Side-chain substitutions in a nanobody against a MerR family regulator

The target is a MerR family transcriptional regulator from Gammaproteobacteria: MVKSETRIEGVVMDEGFVVTLAELTQLCGSSGRTLQLLVGEGVLRPRAGGAPGEWRFDGVAVQRARRALRLRHDLELNLSGTALALDLLDELEALRERIRALEHQLGTLGGRDRG

The starting binder is a 123-residue nanobody: EVQLVESGGGLVQPGRSLTLSCAASGFTFSEAMMGWYRQAPGKQRELVAAIWITLALYADSVKGRFTISRDNAKNSIYLQMNSLRPEDTALYYCAKAAGDTPVANFFRNELYWGQGTQVTVSS

The two are predicted to dock like this:
């Protein structure tokens, strides 16, 4: 039996793959009302649609919804506190990505060109 | 060790049907989030359908034509592909979310992959 170590980071999520509000409630174990409140607070932004039945959410939104609900539950935050916490976490992740990029550049500066 | 083995691909005419199978081992199958991806030549790999417990999800391009299902007794998922079009031509991969948080990891693209099975829709 041939064993394959298959780990693929950063596979691009298909742009046409979206979920409805009803599907999101099942993925999150939450109510449609709670998710609608998250949209109203700007925690979630539907990809399209005006009315809740027309909303579509991509994979980024699925991740954000689950993270929001976990924070709200674990820390007993209100919706405003949840939104703030997520904004701060977004900023931390952006800063960490910049640090990783800079560290990579510093590592490549350790190599030398030779004629 | 996670193993995913796809089968059922082939050459078919437009409008015909195929059923893909993915036999899985090395993890607790009933709790896993799994799906089918496809990759056409020169294109990025895209999600086609996903299944978690009883929830089935589909890309818009295949809704109404494809059906994902699973059989916990056989540790397998299936993709029934009806009304096939030339645009469905691709290498089809079975995928399984890694780790203990299957839904989160699935949408984070932390996945194990099979080797793929080729589907070609041509006259």
């Amino acid at each position: 039996m041939v064993k394959s170590e298959t780990r693929i980071e950063g596979v691009v999520m298909d742009e046409g793959f979206v979920v409805t509000l009803a599907e999101l409630t099942q993925l999150c174990g939450s109510s449609g009302r709670t998710l609608q409140l998250l949209v109203g607070e700007g925690v979630l932004r539907p990809r399209a649609g005006g009315a809740p039945g027309e909303w579509r959410f991509d994979g980024v939104a699925v991740q954000r919804a689950r993270r929001a609900l976990r924070l709200r539950h674990d820390l007993e935050l209100n919706l405003s506190g949840t939104a703030l916490a997520l904004d701060l976490l977004d900023e931390l992740e952006a800063l960490r990505e910049r640090i990783r990029a800079l560290e990579h550049q510093l590592g490549t500066l350790g190599g030398r060109d030779r004629g | 060790e996670v193993q995913l083995v796809e089968s059922g691909g082939g050459l078919v005419q437009p409008g015909r049907s195929l059923t893909l199978s993915c036999a899985a081992s090395g993890f607790t199958f009933s709790e896993a989030m799994m799906g089918w991806y496809r990759q056409a030549p020169g294109k990025q790999r895209e999600l086609v359908a996903a299944i978690w417990i009883t929830l089935a999800l589909y890309a818009d391009s295949v809704k109404g034509r494809f059906t994902i299902s699973r059989d916990n007794a056989k540790n397998s998922i299936y993709l029934q592909m009806n009304s096939l079009r030339p645009e469905d031509t691709a290498l089809y991969y079975c995928a399984k979310a890694a780790g203990d948080t299957p839904v989160a990891n699935f949408f984070r693209n932390e996945l194990y992959w099979g080797q793929g099975t080729q589907v070609t829709v041509s006259s």

The site on the target combines a loop region, running from Ser4 to Val19, with helices that present Glu23, Gln26, Leu27, Gly59, Val62, Gln63, Arg66 and Arg70. Residues are numbered sequentially along each chain, not by an antibody scheme. All structures are models, and the effects on binding are predictions that no experiment has tested. Each candidate is made from, and compared with, the best design so far, called the incumbent.

The first candidate, L55S+N109L, ranks far lower than the starting design. In CDR2, Leu55 rests against target Gln26 and Leu27, while Asn109 in CDR3 only grazes the loop. The variant cannot be placed reliably, but serine's lack of nonpolar surface is a plausible cause.

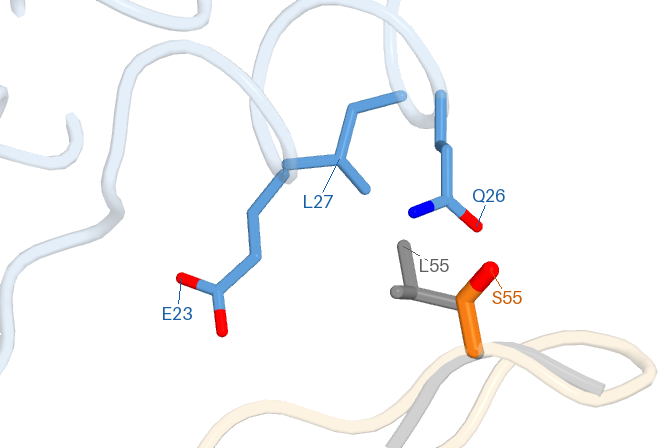
L55S is overlaid on the earlier pose near target Glu23, Gln26 and Leu27, with the old side chain gray, the new orange and the target blue. Each close-up shows one of several predicted models, with close polar atoms joined by dashes; the text follows the consensus of the predictions, so the two can differ.

V103E+F107I, both in CDR3, is expected to hurt. Val103 contacts target Leu27 and Arg66, and Phe107 lies among target Met13, Phe17, Leu27, Gly59 and Val62. No dependable pose emerges; adding a charge or removing the ring could each disturb this largely hydrophobic patch.

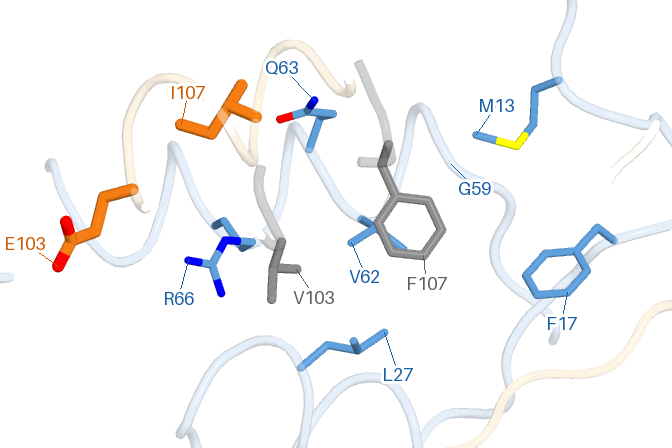
V103E+F107I is overlaid on the earlier pose near target Phe17, Leu27, Val62 and Arg66.

F107K+R108G ranks about level with the incumbent, which stays. The aromatic packing disappears, as does the contact of binder Arg108 with target Gln63, and Lys107 merely brushes target Asp14. Because the nanobody adopts a different pose, the tie says little about whether lysine suits the original patch.

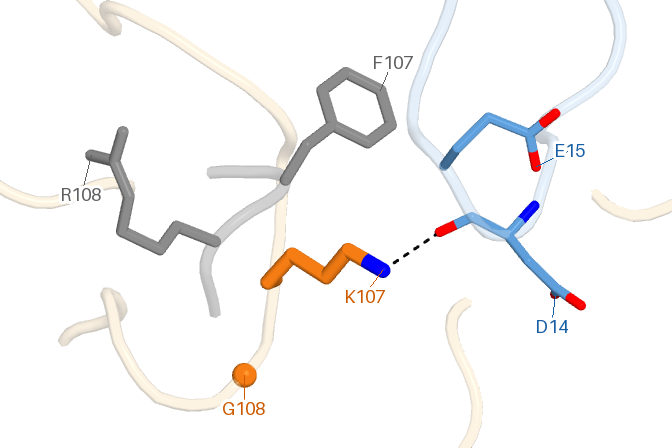
F107K+R108G appears near target Asp14 and Glu15, with the old binder overlaid on the new pose.

M33Y+A59L is expected to hurt greatly. Met33 in CDR1 lightly touches target Leu27, and Ala59 in CDR2 skirts target Asp14, Gly16 and Phe17. Both replacements are bulkier and may crowd the interface, although the new pose is too uncertain to show this.

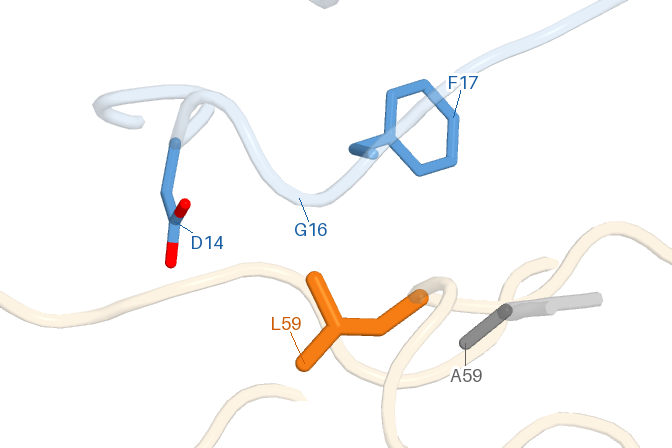
A59L is shown with target Asp14, Gly16 and Phe17.

L55F+F106Y ranks far lower. Binder Phe106 has no stable contact at this stage, whereas Leu55 lies on the helix at target Gln26 and Leu27. A rigid ring may fit there less well than leucine, but without a reliable pose neither substitution can be singled out.

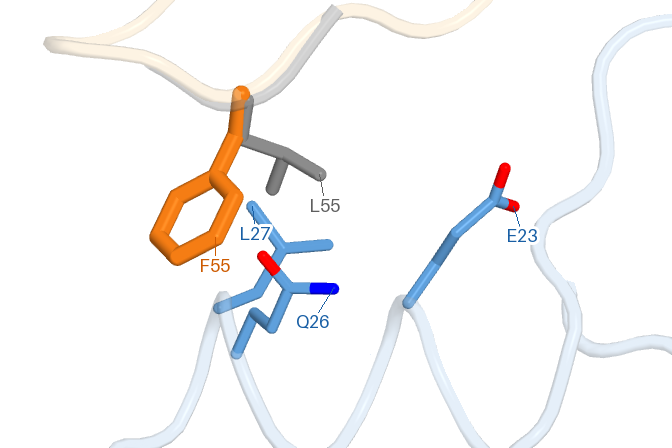
L55F is overlaid on the earlier pose beside target Glu23, Gln26 and Leu27.

T101D+L111Y ranks higher and becomes the incumbent. In CDR3, Thr101 has no steady partner, but Asp101 forms salt bridges with target Arg66 and Arg70. Leu111 grazes target Thr6, while Tyr111 extends light contact to target Glu5, Ile8, Val11 and Met13. Pairing a carboxylate with neighboring positive charges is the likelier source of the gain, though the tyrosine may contribute.

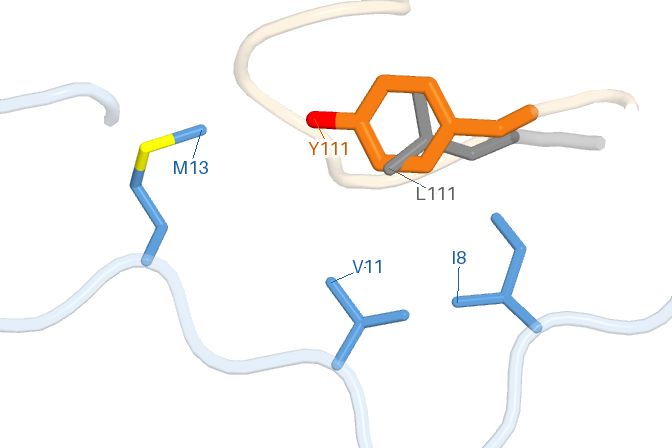
L111Y is shown with target Ile8, Val11 and Met13.

L55T+Y111I is expected to hurt. Where Leu55 covers target Glu23, Gln26 and Leu27, the shorter threonine keeps only Gln26. Ile111 trades the tyrosine's loop contacts for a faint one with target Ser4, and the framework loses a backbone hydrogen bond to target Val12. These losses seem to outweigh new packing elsewhere on target Ile8 and Phe17.

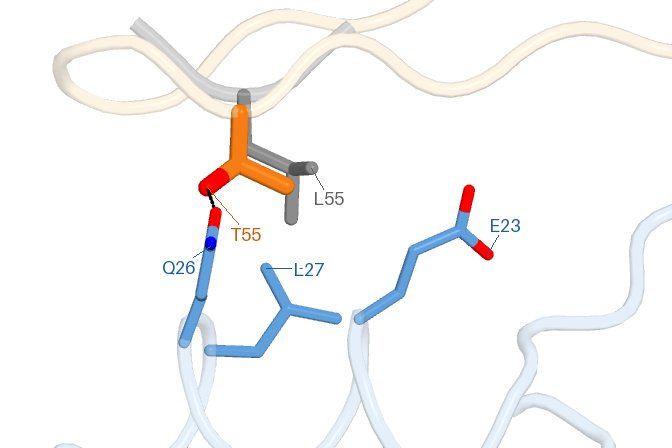
L55T is shown with target Glu23, Gln26 and Leu27.

With L57V+D101N, the design ranks far lower. Leu57 in CDR2 spans target Phe17, Val19, Glu23 and Leu27, and valine has less reach. Asparagine keeps the shape of binder Asp101 but lacks the charge for its salt bridges. Either loss could explain why no convincing pose is found.

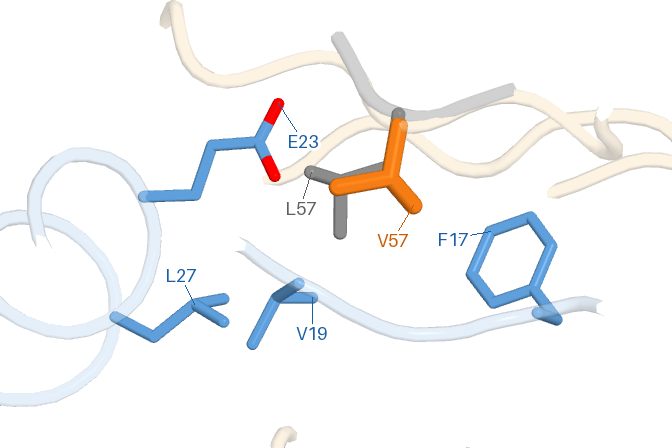
L57V is overlaid on the earlier pose among target Phe17, Val19, Glu23 and Leu27.

L57V+F106W also ranks far lower, again with an uncertain pose. Binder Asp101 is retained, while Phe106, which now rests on target Met13, is enlarged. The repeated drop casts suspicion on Val57, although it is never tested alone.

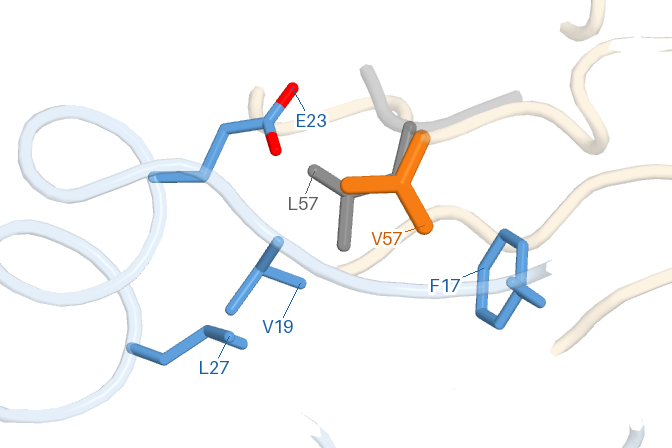
L57V is shown with target Phe17, Val19, Glu23 and Leu27.

D101Y+Y111L is expected to hurt badly, and the complex cannot be modeled with confidence. Tyrosine cannot replace the salt bridges to target Arg66 and Arg70. Since binder position 111 simply regains its starting leucine, a bulky, neutral residue at 101 is the stronger suspect.

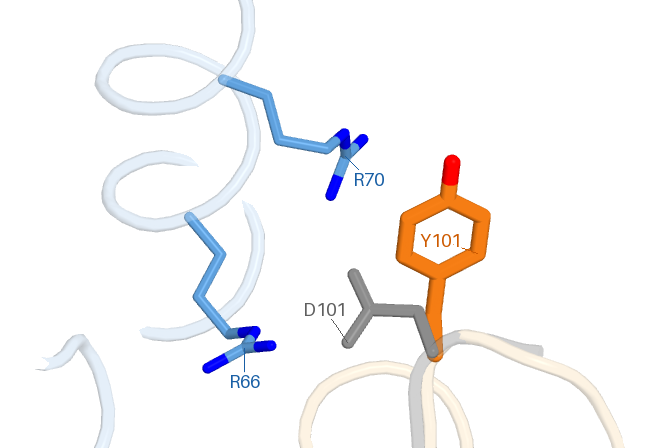
D101Y is overlaid on the earlier pose beside target Arg66 and Arg70.

V103Q+R108Q ranks far lower. In the incumbent, Val103 sits against target Leu27 and Arg66, and Arg108 hydrogen-bonds to target Gln63. Glutamine is more polar than valine and shorter than arginine, so both contacts may suffer, but there is no trustworthy pose to inspect.

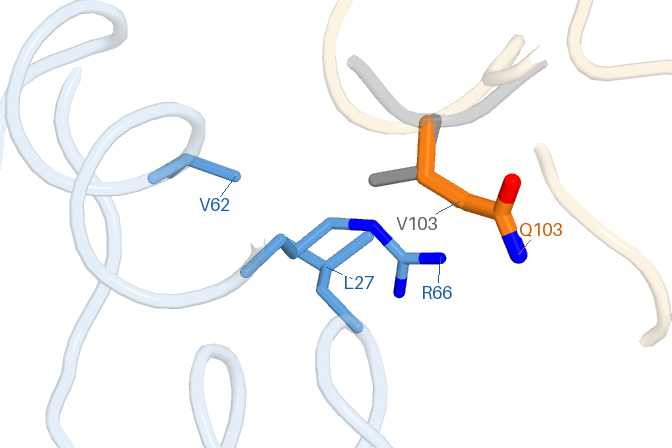
V103Q is shown with target Leu27, Val62 and Arg66.

W52Y+Y58K, both in CDR2, is expected to help and is carried forward. Tyr52 lies on target Leu27 as the tryptophan does, and Lys58, like Tyr58, only skims target Phe17. Elsewhere, binder Phe107 gains contact with target Phe17, and binder Leu57 loses target Leu27. These small changes do not clearly explain the improvement.

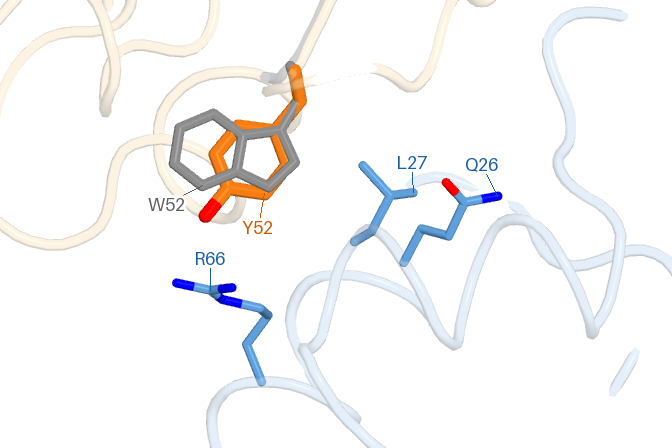
W52Y is shown with target Gln26, Leu27 and Arg66.

L55S+N109Q ranks far lower. Asn109 contacts only target Val11, whereas Gln109 also reaches target Val12 and Met13 and hydrogen-bonds to their backbone. Ser55, however, gives up target Glu23 and Leu27. As in the first candidate, losing the leucine is the probable cost, and extra loop contacts do not rescue the design.

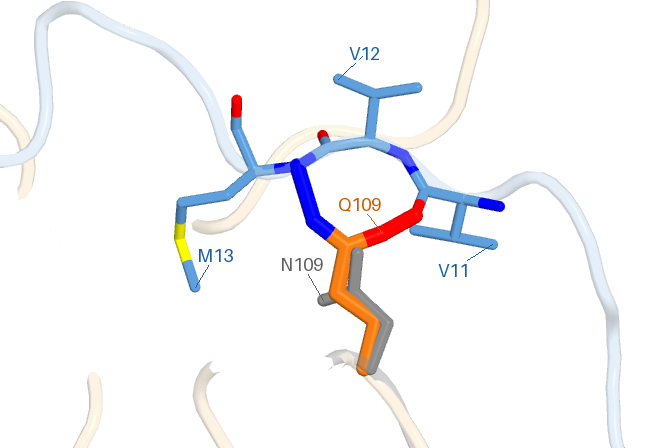
N109Q is shown with target Val11, Val12 and Met13.

F107S+Y111H is expected to hurt severely and yields no reliable pose. Binder Tyr111 makes only glancing contacts, but Phe107 fits against target Phe17, Leu27, Gly59 and Val62. A small, polar serine would probably leave that surface uncovered.

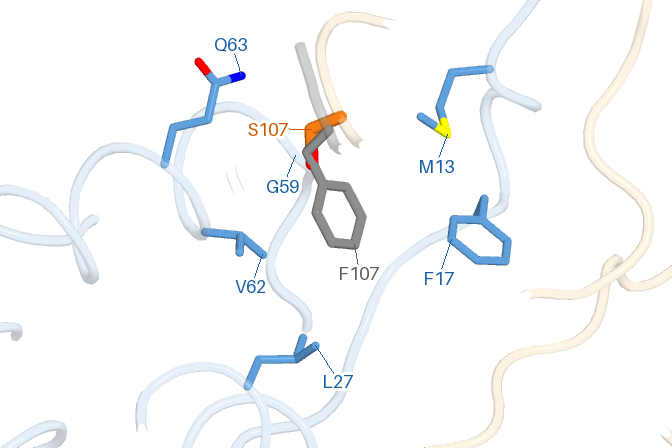
F107S is overlaid on the earlier pose among target Phe17, Leu27, Gly59 and Val62.

N109E+Y112F ranks lower. Binder position 109 loses its hold on target Val11, and position 112 its slight contact with target Ser4 and Glu5. The pose shifts, and framework Tyr37 and Trp113 also leave target Val11. A carboxylate may be unwelcome beside this hydrophobic stretch of an acidic loop.

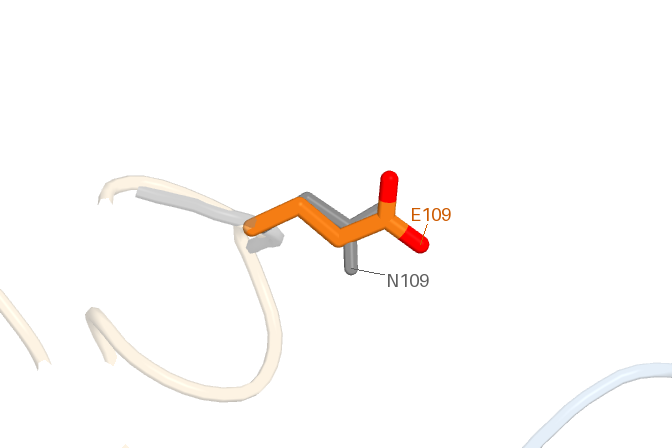
N109E is shown with the old binder overlaid on the new pose and no target residue near enough to draw.

K58Y+N109G ranks higher and replaces the incumbent. The restored Tyr58 still just skims target Phe17. Gly109 exchanges the asparagine's packing for a backbone-to-backbone hydrogen bond with target Val11, while binder Ala98 gains contact with target Ile8, and binder Ala104 with target Gln63 and Arg66. Glycine's small size and flexibility may let CDR3 settle closer, though its effect is not separated from the reversion.

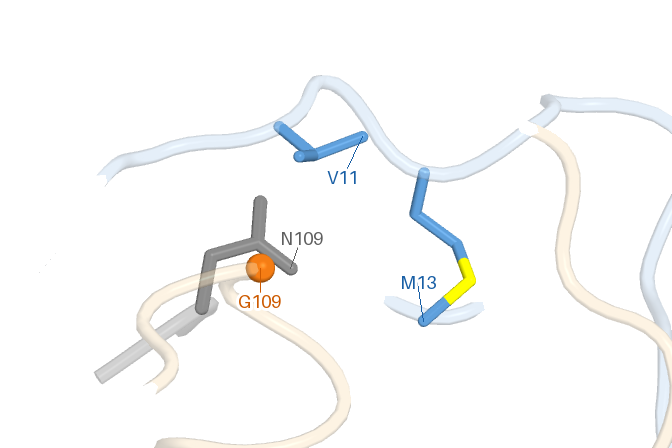
N109G is shown with target Val11 and Met13.

F106V+R108K ranks far lower. Val106 scarcely reaches target Met13, on which the phenylalanine rests, and Lys108 touches target Gln63 without the arginine's hydrogen bond. The backbone bond from binder Phe107 to that glutamine also goes, as do contacts from binder Ala98 and Ala104. Preserving hydrophobicity and charge is apparently not enough to keep CDR3 seated.

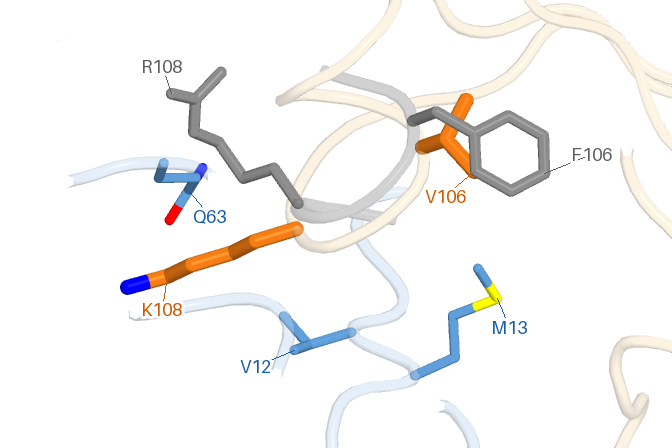
F106V+R108K is shown with target Val12, Met13 and Gln63.

The best design carries W52Y+T101D+N109G+L111Y and ranks far higher than the start, with a confidently predicted interface: EVQLVESGGGLVQPGRSLTLSCAASGFTFSEAMMGWYRQAPGKQRELVAAIYITLALYADSVKGRFTISRDNAKNSIYLQMNSLRPEDTALYYCAKAAGDDPVANFFRGEYYWGQGTQVTVSS

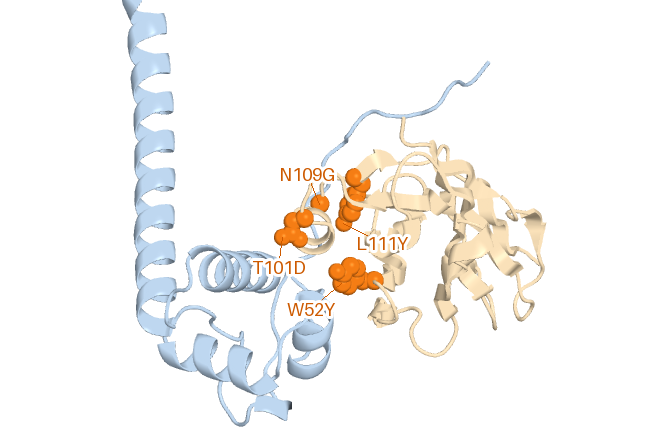
The whole complex shows the target in pale blue and the binder in pale orange, with side chains that differ from the start as orange spheres.

The predictions favor a binder that covers the hydrophobic surface around target Phe17, Val19, Leu27 and Val62. CDR2 does this with an aromatic residue at 52 and leucines at 55 and 57, and CDR3 with Val103 and Phe107, while Phe106 covers target Met13. At the polar edge, they favor aspartate at binder position 101, facing target Arg66 and Arg70, and arginine at 108, bonded to target Gln63. Along the loop, binder Gly109 and Tyr111 make backbone hydrogen bonds to target Val11 and Glu9, respectively, supported by framework Trp113.

Because the substitutions come in pairs, these individual preferences are inferences. With that caution, the models argue against a small polar residue or a ring at binder position 55, shorter side chains at 57, 106 or 107, polar residues at 103, loss of the charge at 101, glutamate at 109, and added bulk at 33 and 59 together.